# Reading a Helical, Acidic Surface: What Does It Ask of an Antibody?

The surface covered here is mostly helical. Two helical stretches, joined by a short loop, present a mix of acidic side chains, a few aromatic and oily ones, and one nearby basic residue. It belongs to a DUF2397 family protein from Bacillota, and the chain shown may be only one domain of it. The binder is an antibody Fv with a heavy and a light chain.

Nothing here comes from the bench: the structures are computed, and each verdict rests on how favorably a structure prediction model rates the interface. Whether any of these designs really binds is unknown.

Target sequence: MKINEKLTKPITEVNYLRAENVDRYRVIIRFFYEQYEKIQYWLYKEDVFEAMIQTGLFPDYTLDQCQSDLSSLTEWKNLIAIQDTSKVTSIEEFKNRKYRYQLSEYTIEIERMTLKLENLQVEGASLEPTLLERIQYQIMCIETLQDASMEEIHTWWKDLNANFIRLNQNYQDYIRTLNNAKAEEMMKTESFLLFKDTFNKTGYRHH

Starting design, heavy then light: VH: EVQLVESGGGLVKPGGSLKLSCTASGFTFSKSAMSWVRQTPEKRLEWVAFITYLRGGTYYPDTVKGRFTISRDNAENTLYLQMSSLKSEDTAIYYCARVKNMVMDYWGLGTTLTVSS VL: DIQMTQSPSSLSASLGGRVTITCKASQDVSARLAWYQHKPGKGPRLLIHYYYKLQPGIPSRFSGSGSGRDYSFSISNLEPEDVATYYCLQYYFLNSFGAGTKLELK

The predicted pose of the binder on its target:
């Protein structure tokens, strides 16, 4: 394992994920991210405040709280704040300058990670128990394909291969999620291991 | 000509047991996978068991798993379904079927099981 | 568990007519769809496997089509012998039948 200073450096941009008002911060960052994907990179406090109210999750949310939240996210380097540079003719206009905000590069990637994590747990828990059963069933059904057409055999092979790719991609999570000796025993069967070995060799070949 | 003849149906009280038989002829039974399928009084078809012929693998839906056992005697060309802990929901006509190309291509005429108090 | 939704539950049609029955699976069944005919006092009869392939001895007025989750079965030039209940079956993973369609003649 190679170690460099970037590996051990703190990432302050994740602080909002564990802060007391994490619910507000995560909604604000999600709103910025959704606008970023629509190529609207710069937002004003009023845009953020209106978005927060429209969620219906924060009925007592105030503009002062919105300003405080934006300031915290700017301090944690989640947002880049820039003061609008209009020509000013008075001290009063200077004091009333508006800030515009955008996501930092690190925060864009953090939000991509949190989106991936949200989807990870919904998909993995309900589908993985049946995947091994499907593969075992498909292998055992080879006995019934002796008189099958080439089209039927090709479909059988394609489906088995696709399910085995899915299993291989999720192998460690499948074992951990299924605290189940039966799943491990199925993966150790001679039939399953022989197919897995054949699959790995065939997987390097184009068909 | 393929023939499948089921037998052993009858009237059983809830919690009872019964063994169905299916005698096969007109094909090589020892090289055929086999299934049991039932038709309920509501005219629904429900698969209840599948057995392979090379490795003797058996498969069941959750509704009968642990209560039903499919088995075969290749010397007698006979398929069996051992049923235990019978419920009123198990009342049905039970068909034996040959499996070819993953589908049930020939079925018997069925034998009737009634589970009643 | 793969659920099969078969429509309609019953049909009434005239001799020589055409009817269509549909099945929708709860997930993709990858062409592993069969159609059965069932008459009282007899075992079910396999008509079509692999969604479109007619079994030997089945008249060409029976047909099947579809893909993915959505499959259709049609009978053209209806004859009196076609009065029966029809079922779809998925055999992609284990077996699940549709609820059936009872066909009657007017």
């Amino acid at each position: 394992m190679k170690i460099n200073e970037k590996l051990t450096k703190p990432i302050t941009e994740v602080n909002y994920l564990r802060a007391e008002n994490v619910d507000r911060y995560r909604v604000i960052i999600r709103f910025f991210y959704e606008q970023y994907e629509k190529i609207q990179y710069w937002l004003y406090k009023e845009d953020v405040f209106e978005a927060m109210i429209q969620t219906g999750l924060f009925p007592d949310y105030t503009l002062d709280q919105c300003q405080s939240d934006l300031s915290s996210l700017t301090e944690w380097k989640n947002l880049i704040a820039i003061q609008d540079t209009s020509k000013v003719t008075s001290i009063e206009e200077f004091k009333n300058r508006k800030y515009r905000y955008q996501l930092s590069e690190y925060t864009i990637e953090i939000e991509r990670m949190t989106l991936k994590l949200e989807n990870l747990q919904v998909e993995g828990a309900s589908l993985e128990p049946t995947l091994l059963e499907r593969i075992q069933y498909q292998i055992m059904c080879i006995e019934t394909l002796q008189d099958a057409s080439m089209e039927e055999i090709h479909t059988w092979w394609k489906d088995l291969n696709a399910n085995f790719i899915r299993l291989n991609q999720n192998y460690q999570d499948y074992i951990r999620t299924l605290n189940n000796a039966k799943a491990e025993e199925m993966m150790k069967t001679e039939s399953f291991l022989l197919f897995k070995d054949t699959f790995n060799k065939t997987g390097y070949r184009h068909h | 000509e393929v023939q499948l003849v089921e037998s052993g149906g009858g009237l059983v009280k809830p919690g009872g047991s019964l063994k169905l038989s299916c005698t096969a002829s007109g094909f090589t039974f020892s090289k055929s996978a086999m299934s049991w399928v039932r038709q309920t009084p509501e005219k629904r078809l429900e698969w209840v068991a599948f057995i392979t012929y090379l490795r003797g693998g058996t498969y069941y839906p959750d509704t009968v798993k642990g209560r039903f056992t499919i088995s075969r005697d290749n010397a007698e060309n006979t398929l069996y379904l051992q049923m235990s802990s019978l419920k009123s929901e198990d009342t049905a006509i039970y068909y034996c079927a040959r499996v070819k190309n993953m589908v049930m291509d020939y079925w018997g005429l069925g034998t009737t099981l009634t589970v009643s108090s | 568990d793969i659920q099969m939704t078969q429509s309609p539950s019953s049909l009434s049609a005239s001799l020589g007519g055409r009817v269509t029955i549909t099945c929708k699976a709860s997930q993709d069944v990858s062409a592993r769809l069969a159609w059965y005919q069932h008459k009282p006092g007899k075992g079910p009869r396999l008509l079509i496997h692999y969604y479109y392939k007619l079994q030997p001895g089945i008249p060409s007025r029976f047909s099947g089509s579809g893909s993915g989750r959505d499959y259709s079965f049609s009978i053209s030039n209806l004859e009196p012998e076609d009065v029966a209940t029809y079922y779809c079956l998925q055999y992609y993973f284990l077996n699940s039948f549709g609820a059936g369609t009872k066909l009657e003649l007017k």

Numbering is sequential along each chain. At the start, the heavy chain covers the target's first helical stretch around Y137, M140 and E143, and the loop around D147 and A148. The light chain reaches E151, E152, T155 and D159 on the second stretch, and also touches E133, R134 and Y137. Each round changes the parent sequence, meaning the best design so far.

## Round 1: light S30D

What happens when S30 in CDR-L1, which sits beside the target's D159, becomes D?

The substitution underperforms the parent sequence in silico, so S30 stays. In the parent, S30 hydrogen-bonds to D159. For the D30 variant, the model does not settle on a reliable placement, so no new contact can be read. A likely reason is charge: D30 would bring a second negative group close to D159.

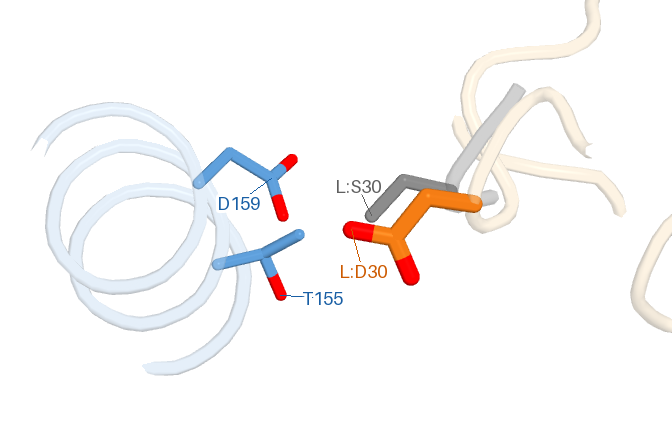
Light S30D, with the variant placed on the earlier design's pose: old side chain gray, new one orange, target residues T155 and D159 blue. In every panel, a dashed line is a polar contact in that particular model; the description keeps to bonds found in a majority of the models.

## Round 2: light R32Y

R32, also in CDR-L1, faces the target's T155 and D159. How does Y do in its place?

Predicted binding is weaker, and R32 is kept. R32 rests against T155 and forms a salt bridge with D159. The variant's pose is again too uncertain to interpret. The inference is that an uncharged Y cannot replace the charge pairing with D159.

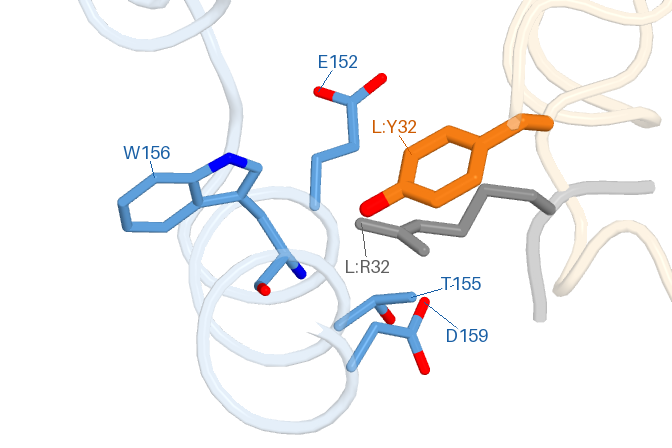
Light R32Y, with target residues E152, T155, W156 and D159.

## Round 3: heavy L54R

L54 lies in CDR-H2, next to the target's E143. What does a long, positive side chain do there?

It is predicted to be harmless, with no clear gain or loss, and the parent sequence stands. L54 contacts E143 with its side chain and hydrogen-bonds to it through its backbone. R54 keeps the backbone bond but loses the side-chain contact. The surviving backbone bond may explain why the position tolerates the swap.

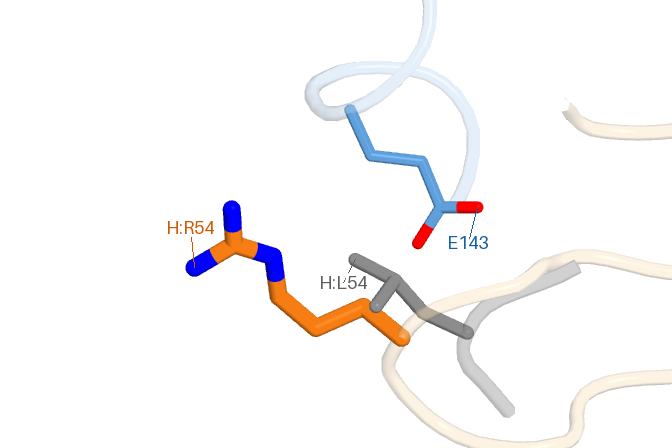
Heavy L54R, with target residue E143.

## Round 4: heavy L54R with light S30N

Suppose L54R is tried again, now together with S30N in CDR-L1. Where does the pair land?

The pair outperforms the parent sequence in silico, and both substitutions carry forward. R54 again keeps only its backbone hydrogen bond to E143. N30 exchanges the hydrogen bond to D159 for contact with the same residue. Nearby, light R32 gives up its salt bridge with D159 but gains hydrogen bonds to T155 and the backbone of E152, plus contact with W156. Since L54R alone is about neutral, the gain seems to depend on S30N, alone or in combination. N is polar but uncharged, so it avoids the repulsion suspected for D30.

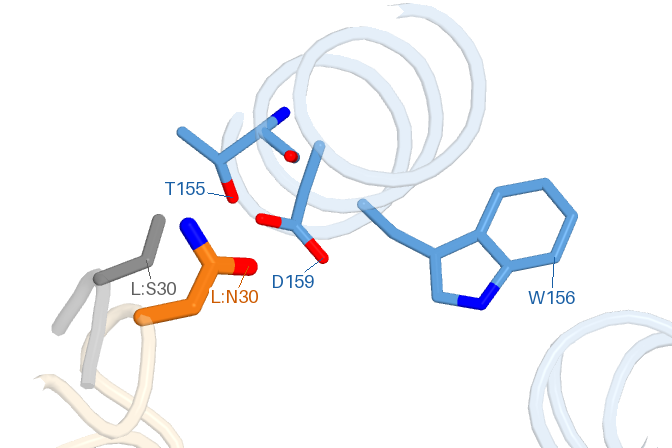
Light S30N, with target residues T155, W156 and D159.

## Round 5: heavy S32N

S32 is in CDR-H1 and has no steady contact with the target. Does a larger polar side chain change anything?

Predicted affinity stays about level, and S32 remains. N32 finds no steady target contact either, which fits the flat result.

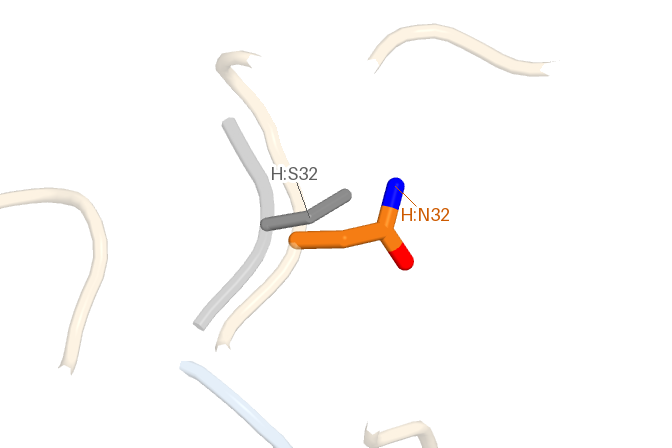
Heavy S32N, with no target residue close enough to be drawn.

## Round 6: heavy N101R with light Y50K

Two positive residues enter together, one in CDR-H3 and one in CDR-L2. How does the model rate them?

The pair is much less likely to bind, by the model, and neither is kept. In the parent, N101 shares a backbone-to-backbone hydrogen bond with T144, touches A148 and hydrogen-bonds to E152. Light Y50 contacts E151 and E152 and hydrogen-bonds to T155. The variant yields no dependable pose, so the loss cannot be divided between the two. Opposite charge near the target's glutamates is apparently not enough by itself.

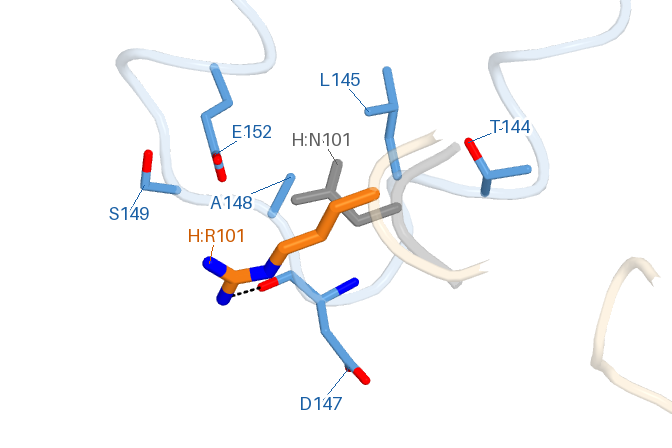
Heavy N101R, with target residues T144, L145, D147, A148, S149 and E152.

## Round 7: light R32N with light K53R

Here R32 loses its charge while K53, in CDR-L2, keeps its own in a different shape. What follows?

Predicted binding is far weaker, and both revert. R32 had bonded to T155 and the backbone of E152 and touched W156; N32 holds no steady contact. R53 keeps the hydrogen bond to S149 and the salt bridge with E151, but not the one with E152. The two effects cannot be separated, though the shorter, neutral N32 plausibly cannot do R32's work.

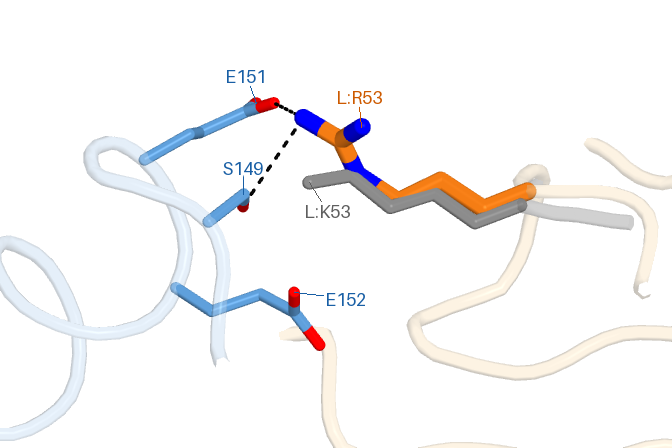
Light K53R, with target residues S149, E151 and E152.

## Round 8: heavy M102V with light N30S, Y50F and L94W

Four substitutions arrive at once: one in CDR-H3, and one in each light-chain CDR. What is the net effect?

Together they are predicted to be helpful, and all four join the parent sequence. V102 keeps M102's contacts with C141 and L145 and its backbone hydrogen bond to T144. S30 restores the hydrogen bond to D159. F50 loses the bond to T155 but lies against E151, E152 and T155. W94 keeps L94's contact with Y137, adds M140, and gains a backbone hydrogen bond to Y137. No single change can claim the credit, although the larger aromatic W94 offers a plausible part of it.

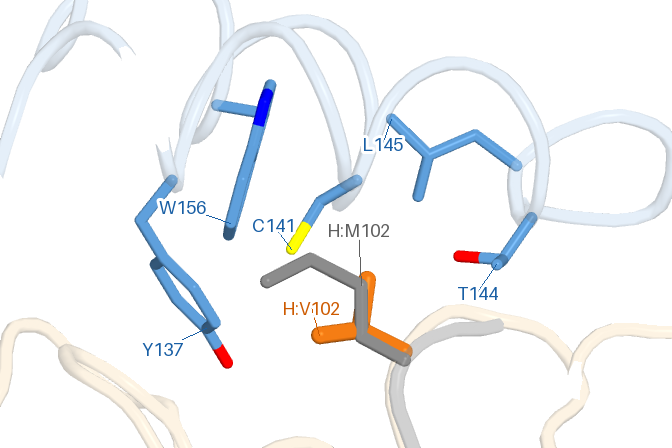
Heavy M102V, with target residues Y137, C141, T144, L145 and W156.

## Round 9: light Y52K with light Y91N

Y52 in CDR-L2 meets the target's E151, and Y91 in CDR-L3 reaches Y137. What if they become K and N?

The pair underperforms by a wide margin in silico, and both tyrosines stay. Y52 hydrogen-bonds to E151 and rests against it, while K52 has only slight contact there, despite its opposite charge. N91 preserves the backbone hydrogen bond to Y137. The lost Y52 contact may matter, but the pair does not isolate it.

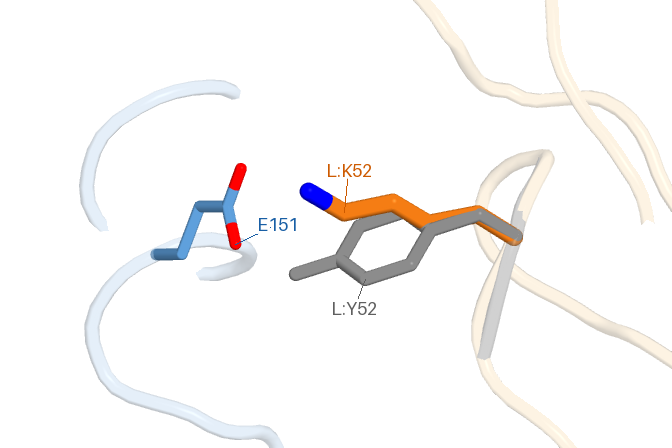
Light Y52K, with the old binder placed on the new pose and target residue E151.

## Round 10: light F50S with light Y52F

Two neighbors in CDR-L2 change: one loses its ring, the other only its hydroxyl. How does that fare?

Predicted affinity decreases, and the parent sequence is unchanged. F50 had covered E151, E152 and T155; S50 instead hydrogen-bonds to E152. F52 has no steady target contact, whereas Y52 bonded to E151. The likely cost is lost ring contact at 50, the lost polar group at 52, or both.

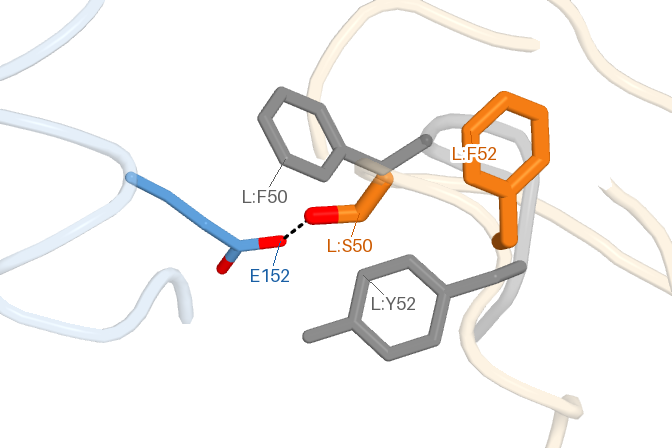
Light F50S and Y52F, with the old binder placed on the new pose and target residue E152.

## Round 11: light R32Y

The Y32 question returns in the improved parent sequence. Does the new setting change the answer?

This time the substitution is predicted to be strongly harmful, and R32 stays. R32 contacts T155 and pairs with D159. Y32 touches T155 and W156 and hydrogen-bonds to the backbone of W156, so it is well occupied. What it lacks is the positive charge for D159, the probable reason for the drop.

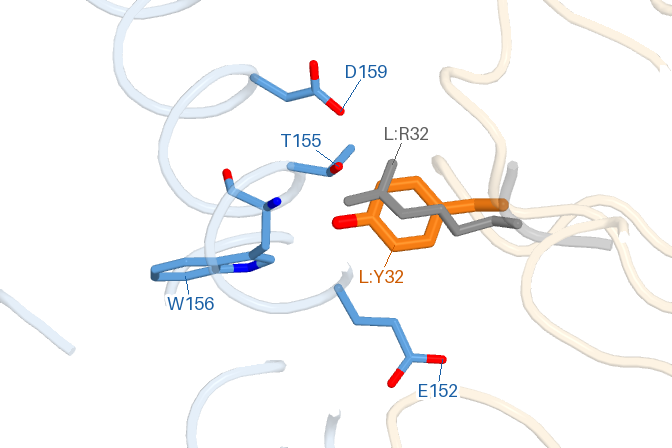
Light R32Y, with target residues E152, T155, W156 and D159.

## Round 12: heavy V102F with light Y92K

A large ring enters CDR-H3 while a ring leaves CDR-L3 for a positive chain. What is the result?

The pair is less likely to bind, by the model, and is dropped. F102 keeps V102's contacts and adds W156. K92, like Y92, has only marginal contact with the target, even near D159. Heavy K100 moves from D147 to Q146, giving up an oppositely charged neighbor. That shift may contribute, but the contacts do not show which substitution is responsible.

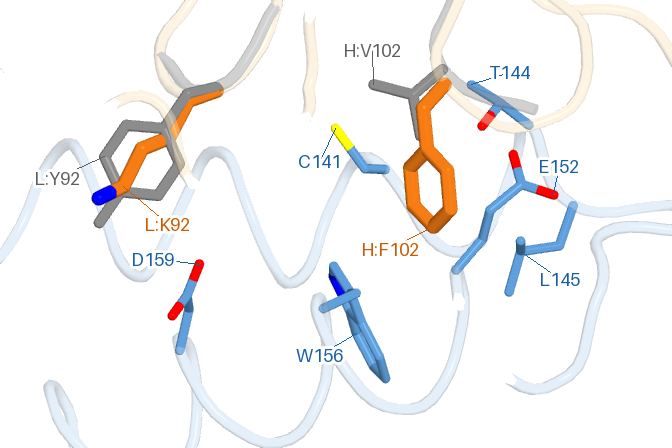
Heavy V102F and light Y92K, with the old binder placed on the new pose and target residues C141, T144, L145, E152, W156 and D159.

## Round 13: heavy R54Y

R54 in CDR-H2 now touches the target's E143. Does Y serve as well?

Predicted binding is essentially unchanged, so R54 remains. Y54 trades the side-chain contact for a backbone hydrogen bond to the same E143. Either way the position still meets E143, which may be why it is so forgiving.

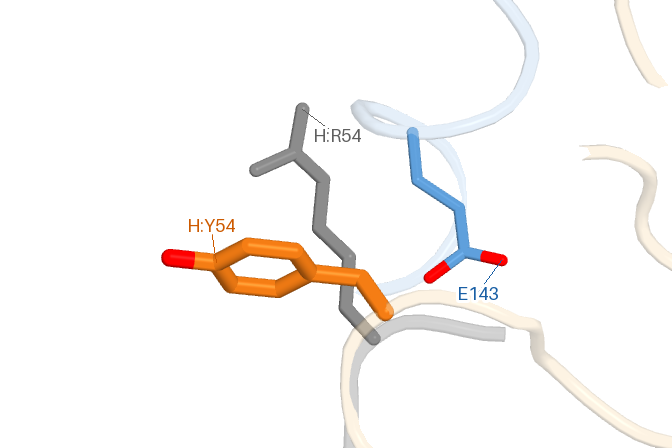
Heavy R54Y, with target residue E143.

## Round 14: heavy V102Q

What if V102 in CDR-H3 gives way to a longer, polar Q?

The model calls it a near tie, and V102 is retained. Q102 repeats the contacts with C141 and L145 and the backbone hydrogen bond to T144. With those preserved, a level result is unsurprising.

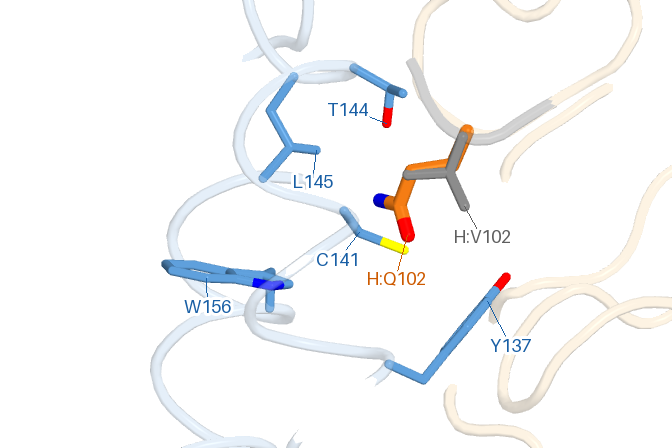
Heavy V102Q, with target residues Y137, C141, T144, L145 and W156.

## Round 15: heavy Y53R and Y59F with light F93R and W94G

Two CDR-H2 and two CDR-L3 positions change together. Where does this leave the interface?

The set is predicted to be severely harmful, and none of it is kept. R53 retains its backbone bond and contact with E143 but loses the side-chain bond to that residue's backbone. F59 gains contact with E133 and Y137 beside M140. In the light chain, R93 sits near the target's R134, a like charge, and G94 loses every steady contact W94 had with Y137 and M140. The light-chain changes look the more costly, but this is inference from a bundle of four.

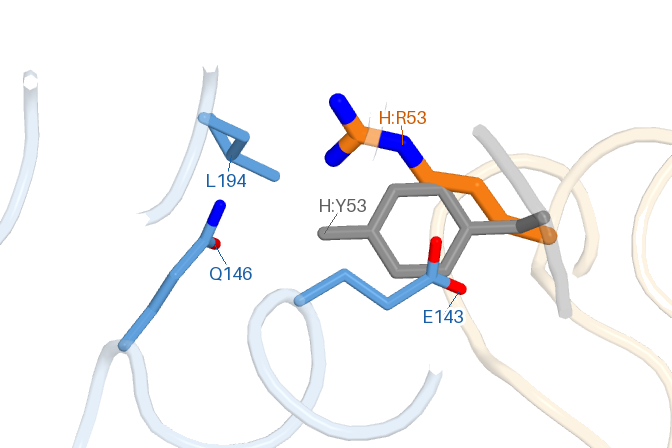
Heavy Y53R, with the old binder placed on the new pose and target residues E143, Q146 and L194.

## Round 16: light Y92F

Y92 in CDR-L3 lies at the edge of the target's D159. What does removing its hydroxyl do?

The substitution outperforms the parent sequence in silico, and F92 carries forward. Y92 had only marginal contacts; F92 rests against D159. On the heavy chain, K31 gains a backbone hydrogen bond to Q146, and N101 bonds to D147 and the backbone of Q146, while T52 and Y53 lose contacts with E143. A less polar ring may suit this spot, but the contacts do not explain why the distant heavy chain shifts.

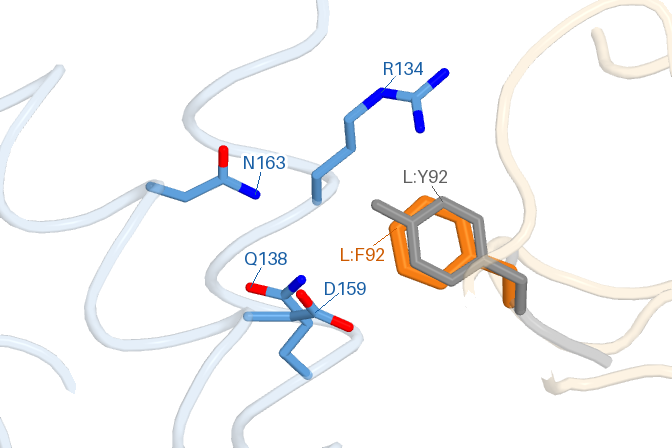
Light Y92F, with target residues R134, Q138, D159 and N163.

## Round 17: heavy F50I with heavy N101L

F50 in CDR-H2 and N101 in CDR-H3 both become branched, oily residues. How does the model respond?

Predicted binding is weaker, and both originals stay. I50 still touches M140. L101 still touches A148 but loses the hydrogen bonds to D147 and the backbone of Q146, which its nonpolar side chain cannot make. That is a reasonable explanation, though F50I may contribute.

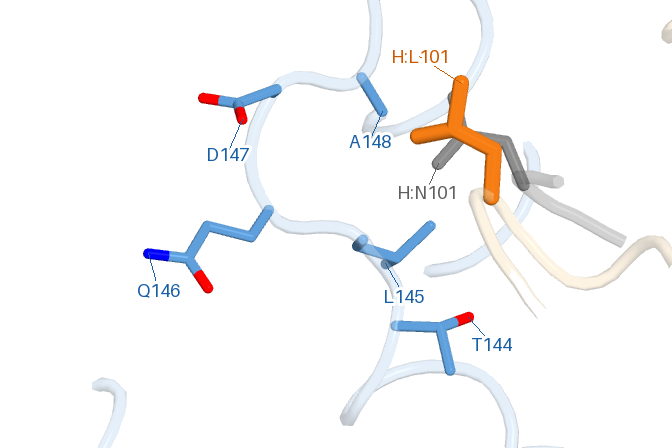
Heavy N101L, with target residues T144, L145, Q146, D147 and A148.

## Where the design ends up

The best design overall is the parent sequence left after the Y92F round. It differs from the start by heavy L54R and M102V and light Y50F, L94W and Y92F, and its predicted binding is far stronger than the start's.

Final design, heavy then light: VH: EVQLVESGGGLVKPGGSLKLSCTASGFTFSKSAMSWVRQTPEKRLEWVAFITYRRGGTYYPDTVKGRFTISRDNAENTLYLQMSSLKSEDTAIYYCARVKNVVMDYWGLGTTLTVSS VL: DIQMTQSPSSLSASLGGRVTITCKASQDVSARLAWYQHKPGKGPRLLIHFYYKLQPGIPSRFSGSGSGRDYSFSISNLEPEDVATYYCLQYFFWNSFGAGTKLELK

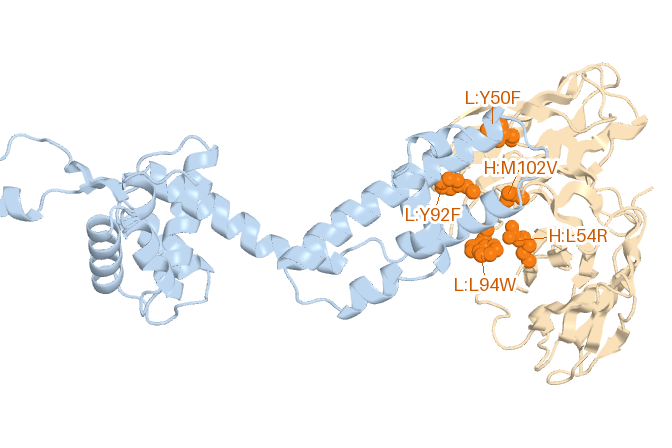
The whole final complex, target pale blue and binder pale orange, with the side chains that differ from the start as orange spheres.

## What this target wants from a binder

The predictions favor a positive side chain at light 32, facing the target's D159. R holds that place; Y falls short twice on its own, and N fails alongside K53R. Beside it, light 30 favors a small, uncharged polar residue such as S or N, and D is best avoided. Light K53 also suits its acidic neighbors E151 and E152, though K53R was never tested alone.

Positive charge is not a cure-all. K fares poorly at light 50, 52 and 92, always with a partner substitution. The predictions favor aromatic rings at light 50, 92 and 94, with F92 the only one backed by a single-substitution gain. Light 52 favors Y, whose hydroxyl suits E151; both K and F lose that bond, again in pairs. At light 93, F looks safer than R, which would face the target's R134.

On the heavy chain, N101 appears valuable for its polar contacts at the loop, since R and L both accompany losses. Heavy 102 accepts V or Q equally, while F remains doubtful. Heavy 54 tolerates L, R or Y, and heavy 32 has little influence, so these are places to vary for other reasons rather than to seek stronger predicted binding.